Reading a nanobody against an acyl carrier protein, one replacement at a time

Our target today is the oxytetracycline polyketide synthase acyl carrier protein, from Actinomycetes. Proteins of this family carry the growing chain while a polyketide is being built. The binder is a nanobody, and its residues, like the target's, are numbered straight along the chain.

Target sequence: MTTRELLSLDDLRRILREAAGDDDTVDIDGDILDTPFVELGFDSLAILETVSRVSREFSVALPDEVVERCDTPRAFLEDVNRTLTGV

Starting binder sequence: QVQLQESGGGLVQAGGSLRLSCAASGRTFSDYYMGWFRQAPGKEREFVATVSASGGFTVYADFVKGRFTLSRDNAKNMVYLQMNSLKPEDTAVYYCGARDISKTLRIGGDYDYWGQGTQVTVSS

Predicted complex (target, then binder):
Amino acid sequence: MTTRELLSLDDLRRILREAAGDDDTVDIDGDILDTPFVELGFDSLAILETVSRVSREFSVALPDEVVERCDTPRAFLEDVNRTLTGV
Amino acid sequence: QVQLQESGGGLVQAGGSLRLSCAASGRTFSDYYMGWFRQAPGKEREFVATVSASGGFTVYADFVKGRFTLSRDNAKNMVYLQMNSLKPEDTAVYYCGARDISKTLRIGGDYDYWGQGTQVTVSS
């Protein structure tokens, strides 16, 4: 049984900010779980950078397909955490 | 802000089956990891299983060994633990727990809300 720490929404918020820089026109502190990343103001490059940062911080290999299949923060968290738990 | 109520416990003979249910009341059930823990007399509470908020994956403790299946129905705000091939060592109070996905979760760690528990007794 793994006891590893999972990626939280608060973790994702922090990492998205790091990947996008200090763009304060984007509000990601609210209810963002079901809002597509593009509608939140993140393009594919920002999401690829986010995947890269998550991979490094959580020591997990994430395939590029994550960007294509995870349109929303909810889908992203689910997909990454499935990988982190090894299931 | 989430209230949890377990049901479905009881007395069963070894080799038998039980299905536990956890009814959640309150808003935003789909924003919670849902898990089952158990506590036998004189022992520490131990992790049984956790299902992701959308139901996309489930993590089981090693002692489950394919005997239990955890599922959720987000339309009905229900979580189910199907327990098969029960053994006397499965005797315990089973607790349903919920953890907000905004917070850090370690599998088997602290959850935010708990039910009162339901007793499962497996006779030999």

Everything you hear, structures and outcomes alike, is computed by a model of the interface; nothing has been measured.

Let me show you how the starting design sits. Its first binding loop reaches R74 on the target through S30 and D31, while Y33 touches L6 and hydrogen-bonds to N81. The second loop gathers around the acidic residue E78: S52, S54 and G56 all hydrogen-bond to it, and F57 and V59 lie against the neighboring helix surface, around T85. The third loop runs beside the target's N-terminal stretch, where I101 and L105 pair backbone to backbone with L9 and L6, and T104 and R106 rest on E5. At each step, we compare with the parent sequence, meaning the best design so far.

Step 1. The replacement is S to P at position 52, in the second loop. What it does, basically, is reduce predicted binding, and by a lot. S52 hydrogen-bonds to the target's E78; with P52 the model finds no pose it trusts, so there are no new contacts to read. Proline's side chain has no hydroxyl to offer a charged partner, which may be part of the problem. The parent stays as it was.

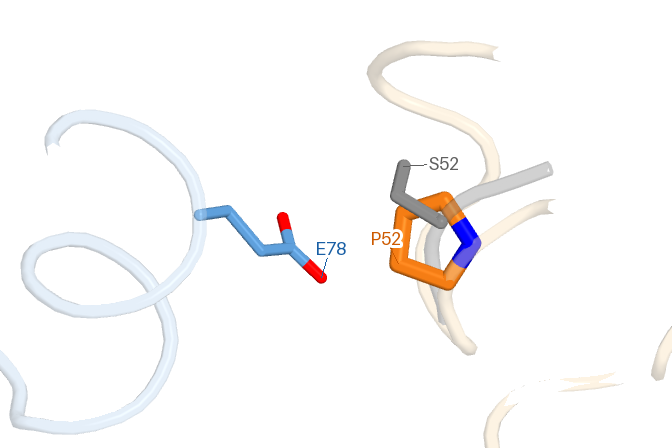
S to P at position 52, near target residue E78, with the old side chain in gray, the new one in orange and the target's residues in blue. In every panel, a dashed line is a polar contact in that particular model; the discussion ignores those that don't recur across predictions.

Step 2. Now G to L at position 55, at the tip of the same loop. The complex formed by the target and this binder is predicted to be much looser than with the parent sequence. G55 only just reaches E78, and L55 leaves the model without a reliable pose. A likely reason is size: a bulky side chain appears where there was none. We keep G55.

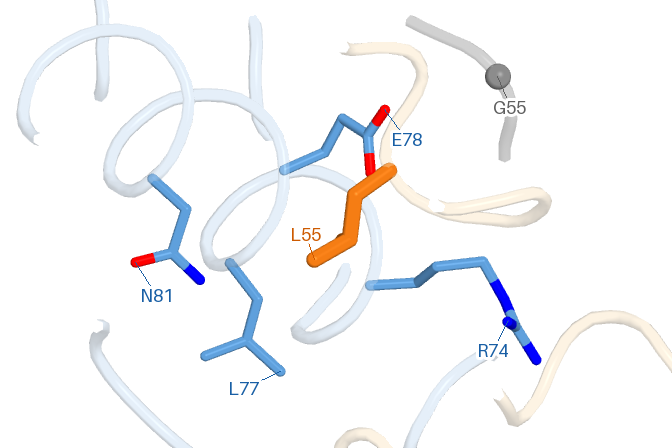
G to L at position 55, laid onto the earlier design's pose, with target residues R74, L77, E78 and N81.

Step 3. Here we have L to I at position 105, in the third loop. With I105, the binder is predicted to hold the target more tightly. The backbone pairing with L6 survives, and the I105 side chain now rests on L6 as well, greasy against greasy, which plausibly helps. Nearby, I107 also meets L6, and A53 and S54 gain backbone hydrogen bonds to E78. I105 enters the parent sequence.

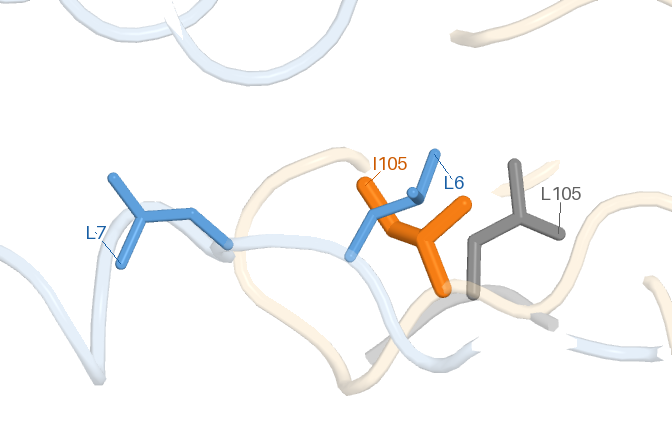
L to I at position 105, with target residues L6 and L7.

Step 4. Two replacements together: D to N at position 31, in the first loop, and S to T at position 54, in the second. The comment attached to this pair: it seems to help binding, as far as the model can tell. D31 had a salt bridge with R74, and N31 keeps a hydrogen bond to it. T54 holds the hydrogen bonds to E78 and adds contact with R74, perhaps thanks to its extra methyl group. We can't say which replacement earns the gain. Both are carried forward.

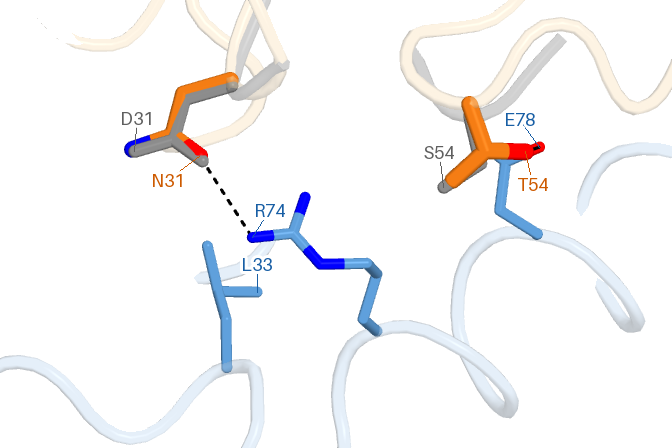
S to T at position 54 and D to N at position 31, with target residues L33, R74 and E78.

Step 5. Another pair: S to G at position 30, in the first loop, and I to V at position 105. My annotation here would read: probably a worse binder, by prediction. Yet the listed contacts hold. G30 still makes its backbone hydrogen bond to R74, and V105 still pairs with L6 and touches it. Valine is smaller than isoleucine, so it may fill the space beside L6 less well, but the two changes aren't separated. The parent keeps S30 and I105.

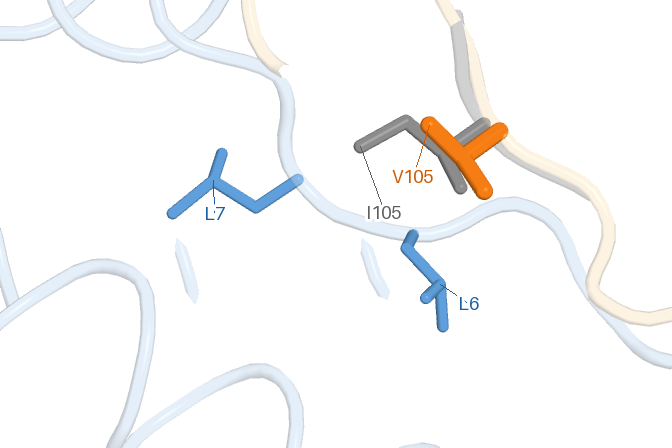
I to V at position 105, with target residues L6 and L7.

Step 6. Back to the second loop, with G to S at position 55 and T to S at position 58. Relative to the parent sequence, this pair is predicted to disfavor complex formation strongly. The contacts don't explain it: position 55 still grazes E78, position 58 still grazes V87, and G56 even gains a backbone hydrogen bond to E78. Neither replacement is kept.

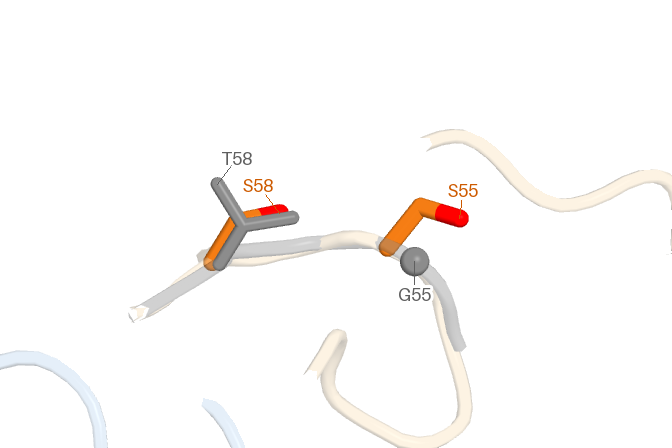
G to S at position 55 and T to S at position 58, where no target residue is close enough to be drawn.

Step 7. Next is S to V at position 102, in the third loop. What it does, basically, is leave predicted binding about as it was. S102 pairs with D10 through its backbone, and V102 does the same, while adding contact with L9 and a backbone hydrogen bond to S8. That the main link runs through the backbone may be why the side chain matters little. The parent retains S102.

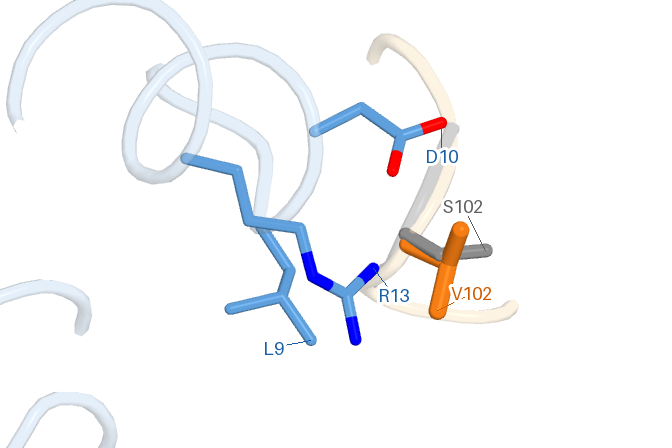
S to V at position 102, with target residues L9, D10 and R13.

Step 8. Three at once in the third loop: S to V at 102, K to G at 103 and R to E at 106. The complex formed with this binder is likely looser than with the parent sequence, the model says. V102 keeps its D10 pairing, G103 only brushes S8 and D10, and E106 touches T3 and E5. We have just seen V102 alone come out neutral, so suspicion falls on the other two, perhaps on E106, an acid set beside the acidic E5. All three are dropped.

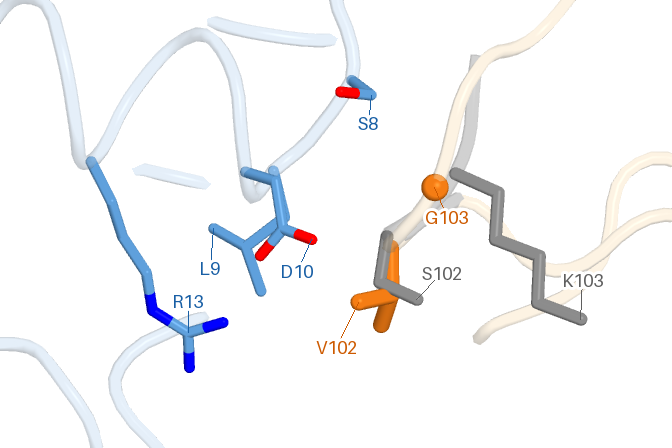
S to V at position 102 and K to G at position 103, with target residues S8, L9, D10 and R13.

Step 9. Now G to R at position 55 and K to N at position 103. With these, the binder is predicted to bind the target far less tightly. G55 skims E78 and K103 skims S8 in the parent; in the variant the model settles on no dependable pose. Arginine's charge could in principle suit E78, so its bulk may be what counts against it, though N103 came along too. The parent is unchanged.

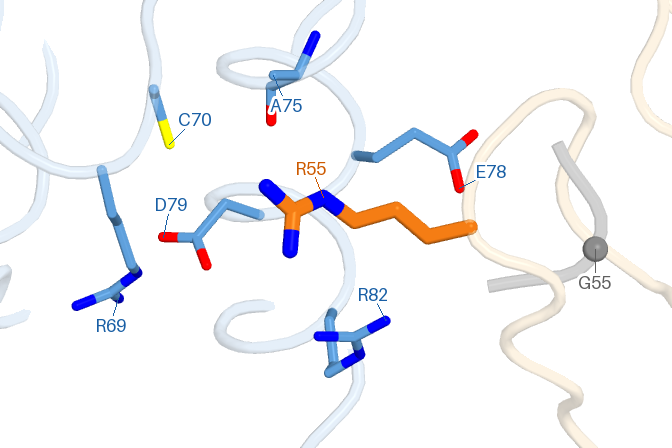
G to R at position 55, laid onto the earlier design's pose, with target residues R69, C70, A75, E78, D79 and R82.

Step 10. Three replacements: T to N at position 54, S to Y at 102 and K to S at 103. The comment on this set: it seems to hurt binding badly, by prediction. N54 still touches R74 and E78 but loses both of T54's hydrogen bonds to E78, and A53 loses its own. Y102 gains contact with L9 and L33, and G56 gains a bond to E78. The lost polar links to E78 may outweigh those gains, but the set isn't untangled. None of it goes forward.

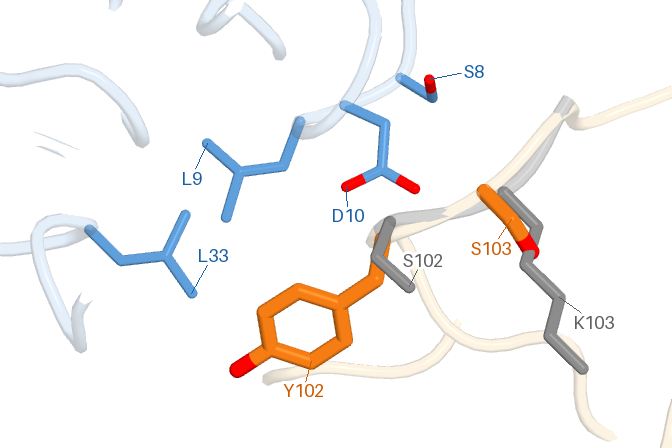
S to Y at position 102 and K to S at position 103, with target residues S8, L9, D10 and L33.

Step 11. A single replacement, R to E at position 106. Annotation: probably a worse binder, on the model's reading. R106 rests on the target's E5; E106 rests there too, but now two negative charges sit close together, and their repulsion is a natural explanation. F47, in the framework, picks up contact with M1, which evidently doesn't compensate. R106 stays.

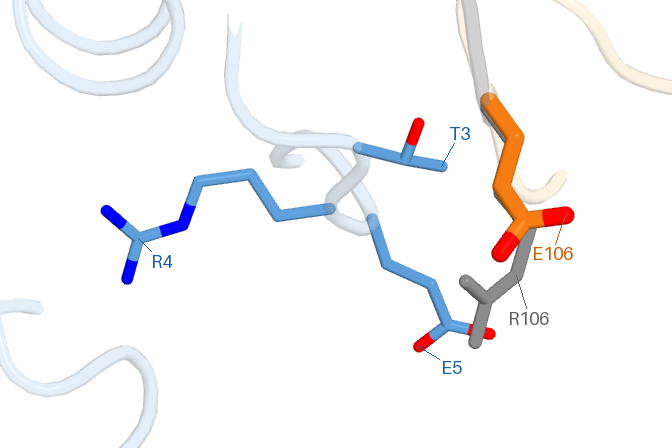
R to E at position 106, with target residues T3, R4 and E5.

Step 12. Three replacements again: R to I at position 99, S to V at 102 and K to G at 103. Relative to the parent sequence, the trio is predicted to favor complex formation with the target. Position 99 has no steady target contact before or after. V102 keeps the D10 pairing, and G103 gains a backbone hydrogen bond to S8. Around them, I105 reaches S8, I107 pairs with R4 and F47 meets M1. Losing K103's long side chain may let the loop settle closer, but the trio's gain can't be assigned to one member. All three join the parent.

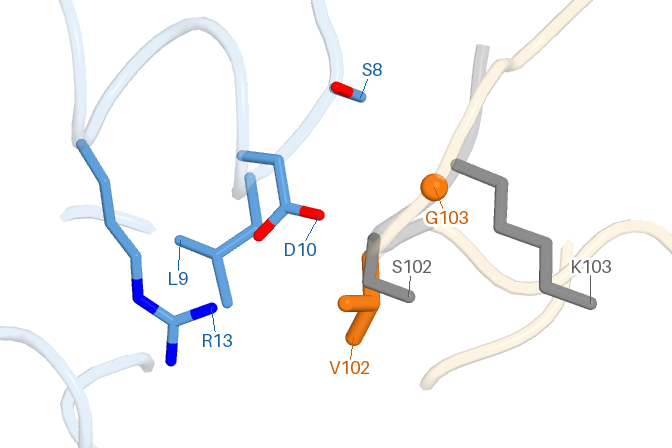
S to V at position 102 and K to G at position 103, with target residues S8, L9, D10 and R13.

Step 13. We return to position 105, with I to L. What this does, basically, is leave predicted binding roughly unchanged. L105 keeps the backbone pairing with L6 and the contacts with L6 and S8. T104 lets go of E5, while I107 touches R4. Both side chains are greasy and similar in size, which fits a neutral result in this context, even though the reverse change came out ahead in step 3. I105 remains.

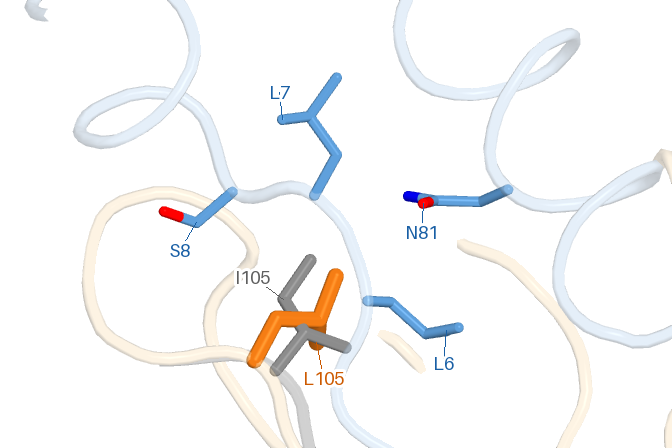
I to L at position 105, with target residues L6, L7, S8 and N81.

Step 14. Further along the third loop, G to L at position 108. The complex formed with this binder is predicted to be much looser than with the parent sequence. G108 only grazes T3. L108 pairs with R4 and presses against it, but I105 loses its backbone pairing with L6, T104 shifts from E5 to D10, and F47 leaves M1. The larger side chain probably forces the loop to rearrange. The parent holds on to G108.

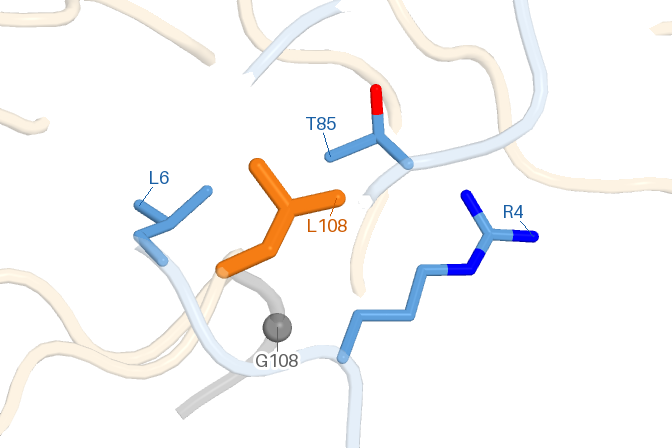
G to L at position 108, with the old binder laid onto the new pose and target residues R4, L6 and T85.

Step 15. In the first loop, S to I at position 30. With I30, the binder appears to bind the target about as tightly, again by prediction. The backbone hydrogen bond to R74 is there before and after, and I30 adds side-chain contact with R74. A greasy side chain against a charged residue may simply bring little. S30 is retained.

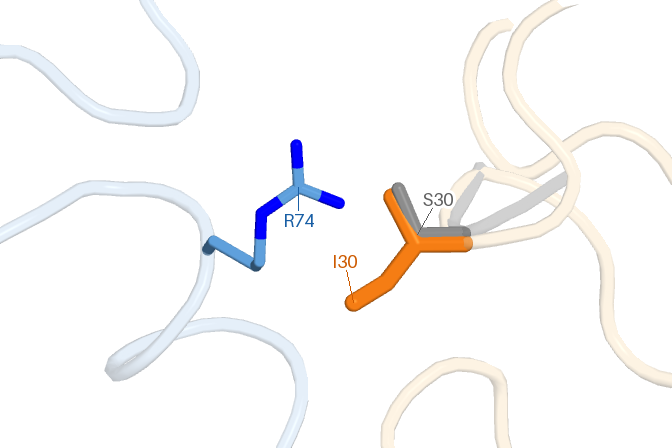
S to I at position 30, with target residue R74.

Step 16. Three replacements: A to S at position 53, V to S at 102 and I to L at 105. The comment on this trio: it seems not to matter much for predicted binding. S53 loses A53's backbone hydrogen bond to E78 and merely skims R74 and E78. S102 keeps the D10 pairing, and L105 keeps its contacts with L6 and S8. T104 loses E5, and I107 finds M1. With the main backbone links intact, a similar result is reasonable. The parent stands.

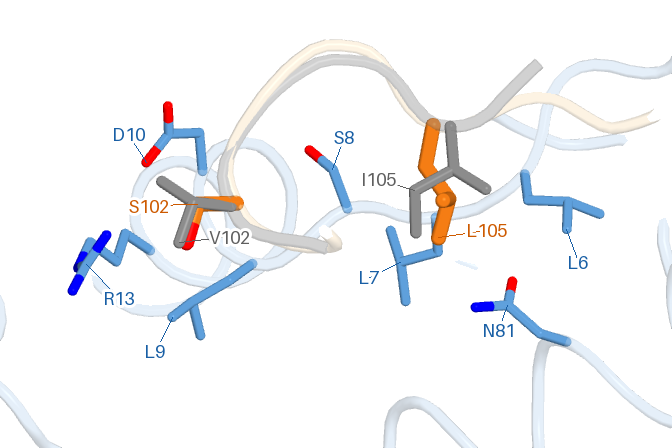
I to L at position 105 and V to S at position 102, with target residues L6, L7, S8, L9, D10, R13 and N81.

Step 17. Finally, Y to D at position 33, G to N at 55 and I to H at 101. Annotation: probably a much worse binder, according to the model. Y33 touches L6 and hydrogen-bonds to N81, and I101 pairs with L9 and rests on L33. With the three replacements, no pose is trustworthy. Trading greasy surface for charged or polar groups beside L6 and L33 may well contribute, but the three aren't tested apart. The parent sequence is unchanged.

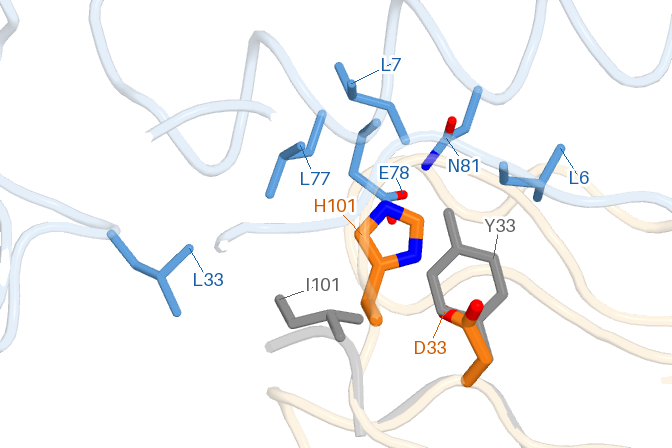
I to H at position 101 and Y to D at position 33, laid onto the earlier design's pose, with target residues L6, L7, L33, L77, E78 and N81.

So the best design overall is the one from step 12. It carries N31, T54, I99, V102, G103 and I105, and it is predicted to bind far better than the start.

Final binder sequence: QVQLQESGGGLVQAGGSLRLSCAASGRTFSNYYMGWFRQAPGKEREFVATVSATGGFTVYADFVKGRFTLSRDNAKNMVYLQMNSLKPEDTAVYYCGAIDIVGTIRIGGDYDYWGQGTQVTVSS

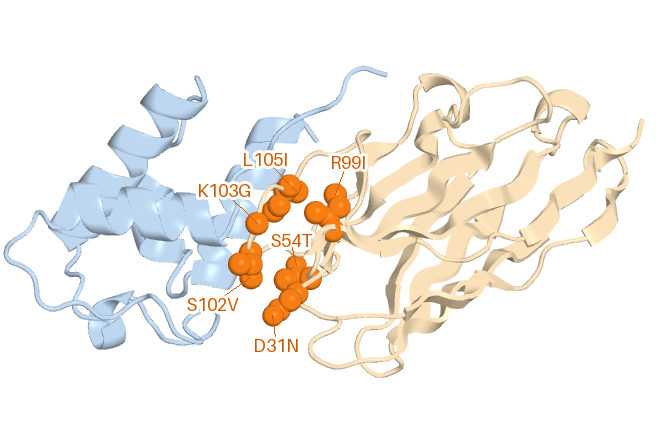
The whole final complex, with the target in pale blue, the binder in pale orange and the side chains that differ from the start as orange spheres.

What does this target want from a binder, then? The predictions favor a second loop built to meet E78: a small hydroxyl side chain at 52, threonine at 54, and glycine at 55, where leucine alone fails and serine, arginine and asparagine fail in company. F57 and V59 supply greasy contact along the helix near T85, though neither was varied. In the third loop, they favor a medium-sized greasy residue at 105 against L6; isoleucine and leucine both serve, while valine looks weaker, with the doubt that it was tested alongside G30. Keep a positive charge at 106, facing E5, and avoid an acid there. Keep glycine at 108. Position 102 tolerates serine or valine, since its backbone does the pairing, and glycine at 103 belongs to a winning trio without proof of its own share. In the first loop, N31 works with R74 in the best design, and position 30 has some freedom. Y33 and I101 look worth keeping for their contacts with L6, N81 and L33, though that case rests on one combined test. Above all, be wary of adding bulk at the loop glycines 55 and 108: new contacts there, if any, don't make up for a disturbed loop in these predictions.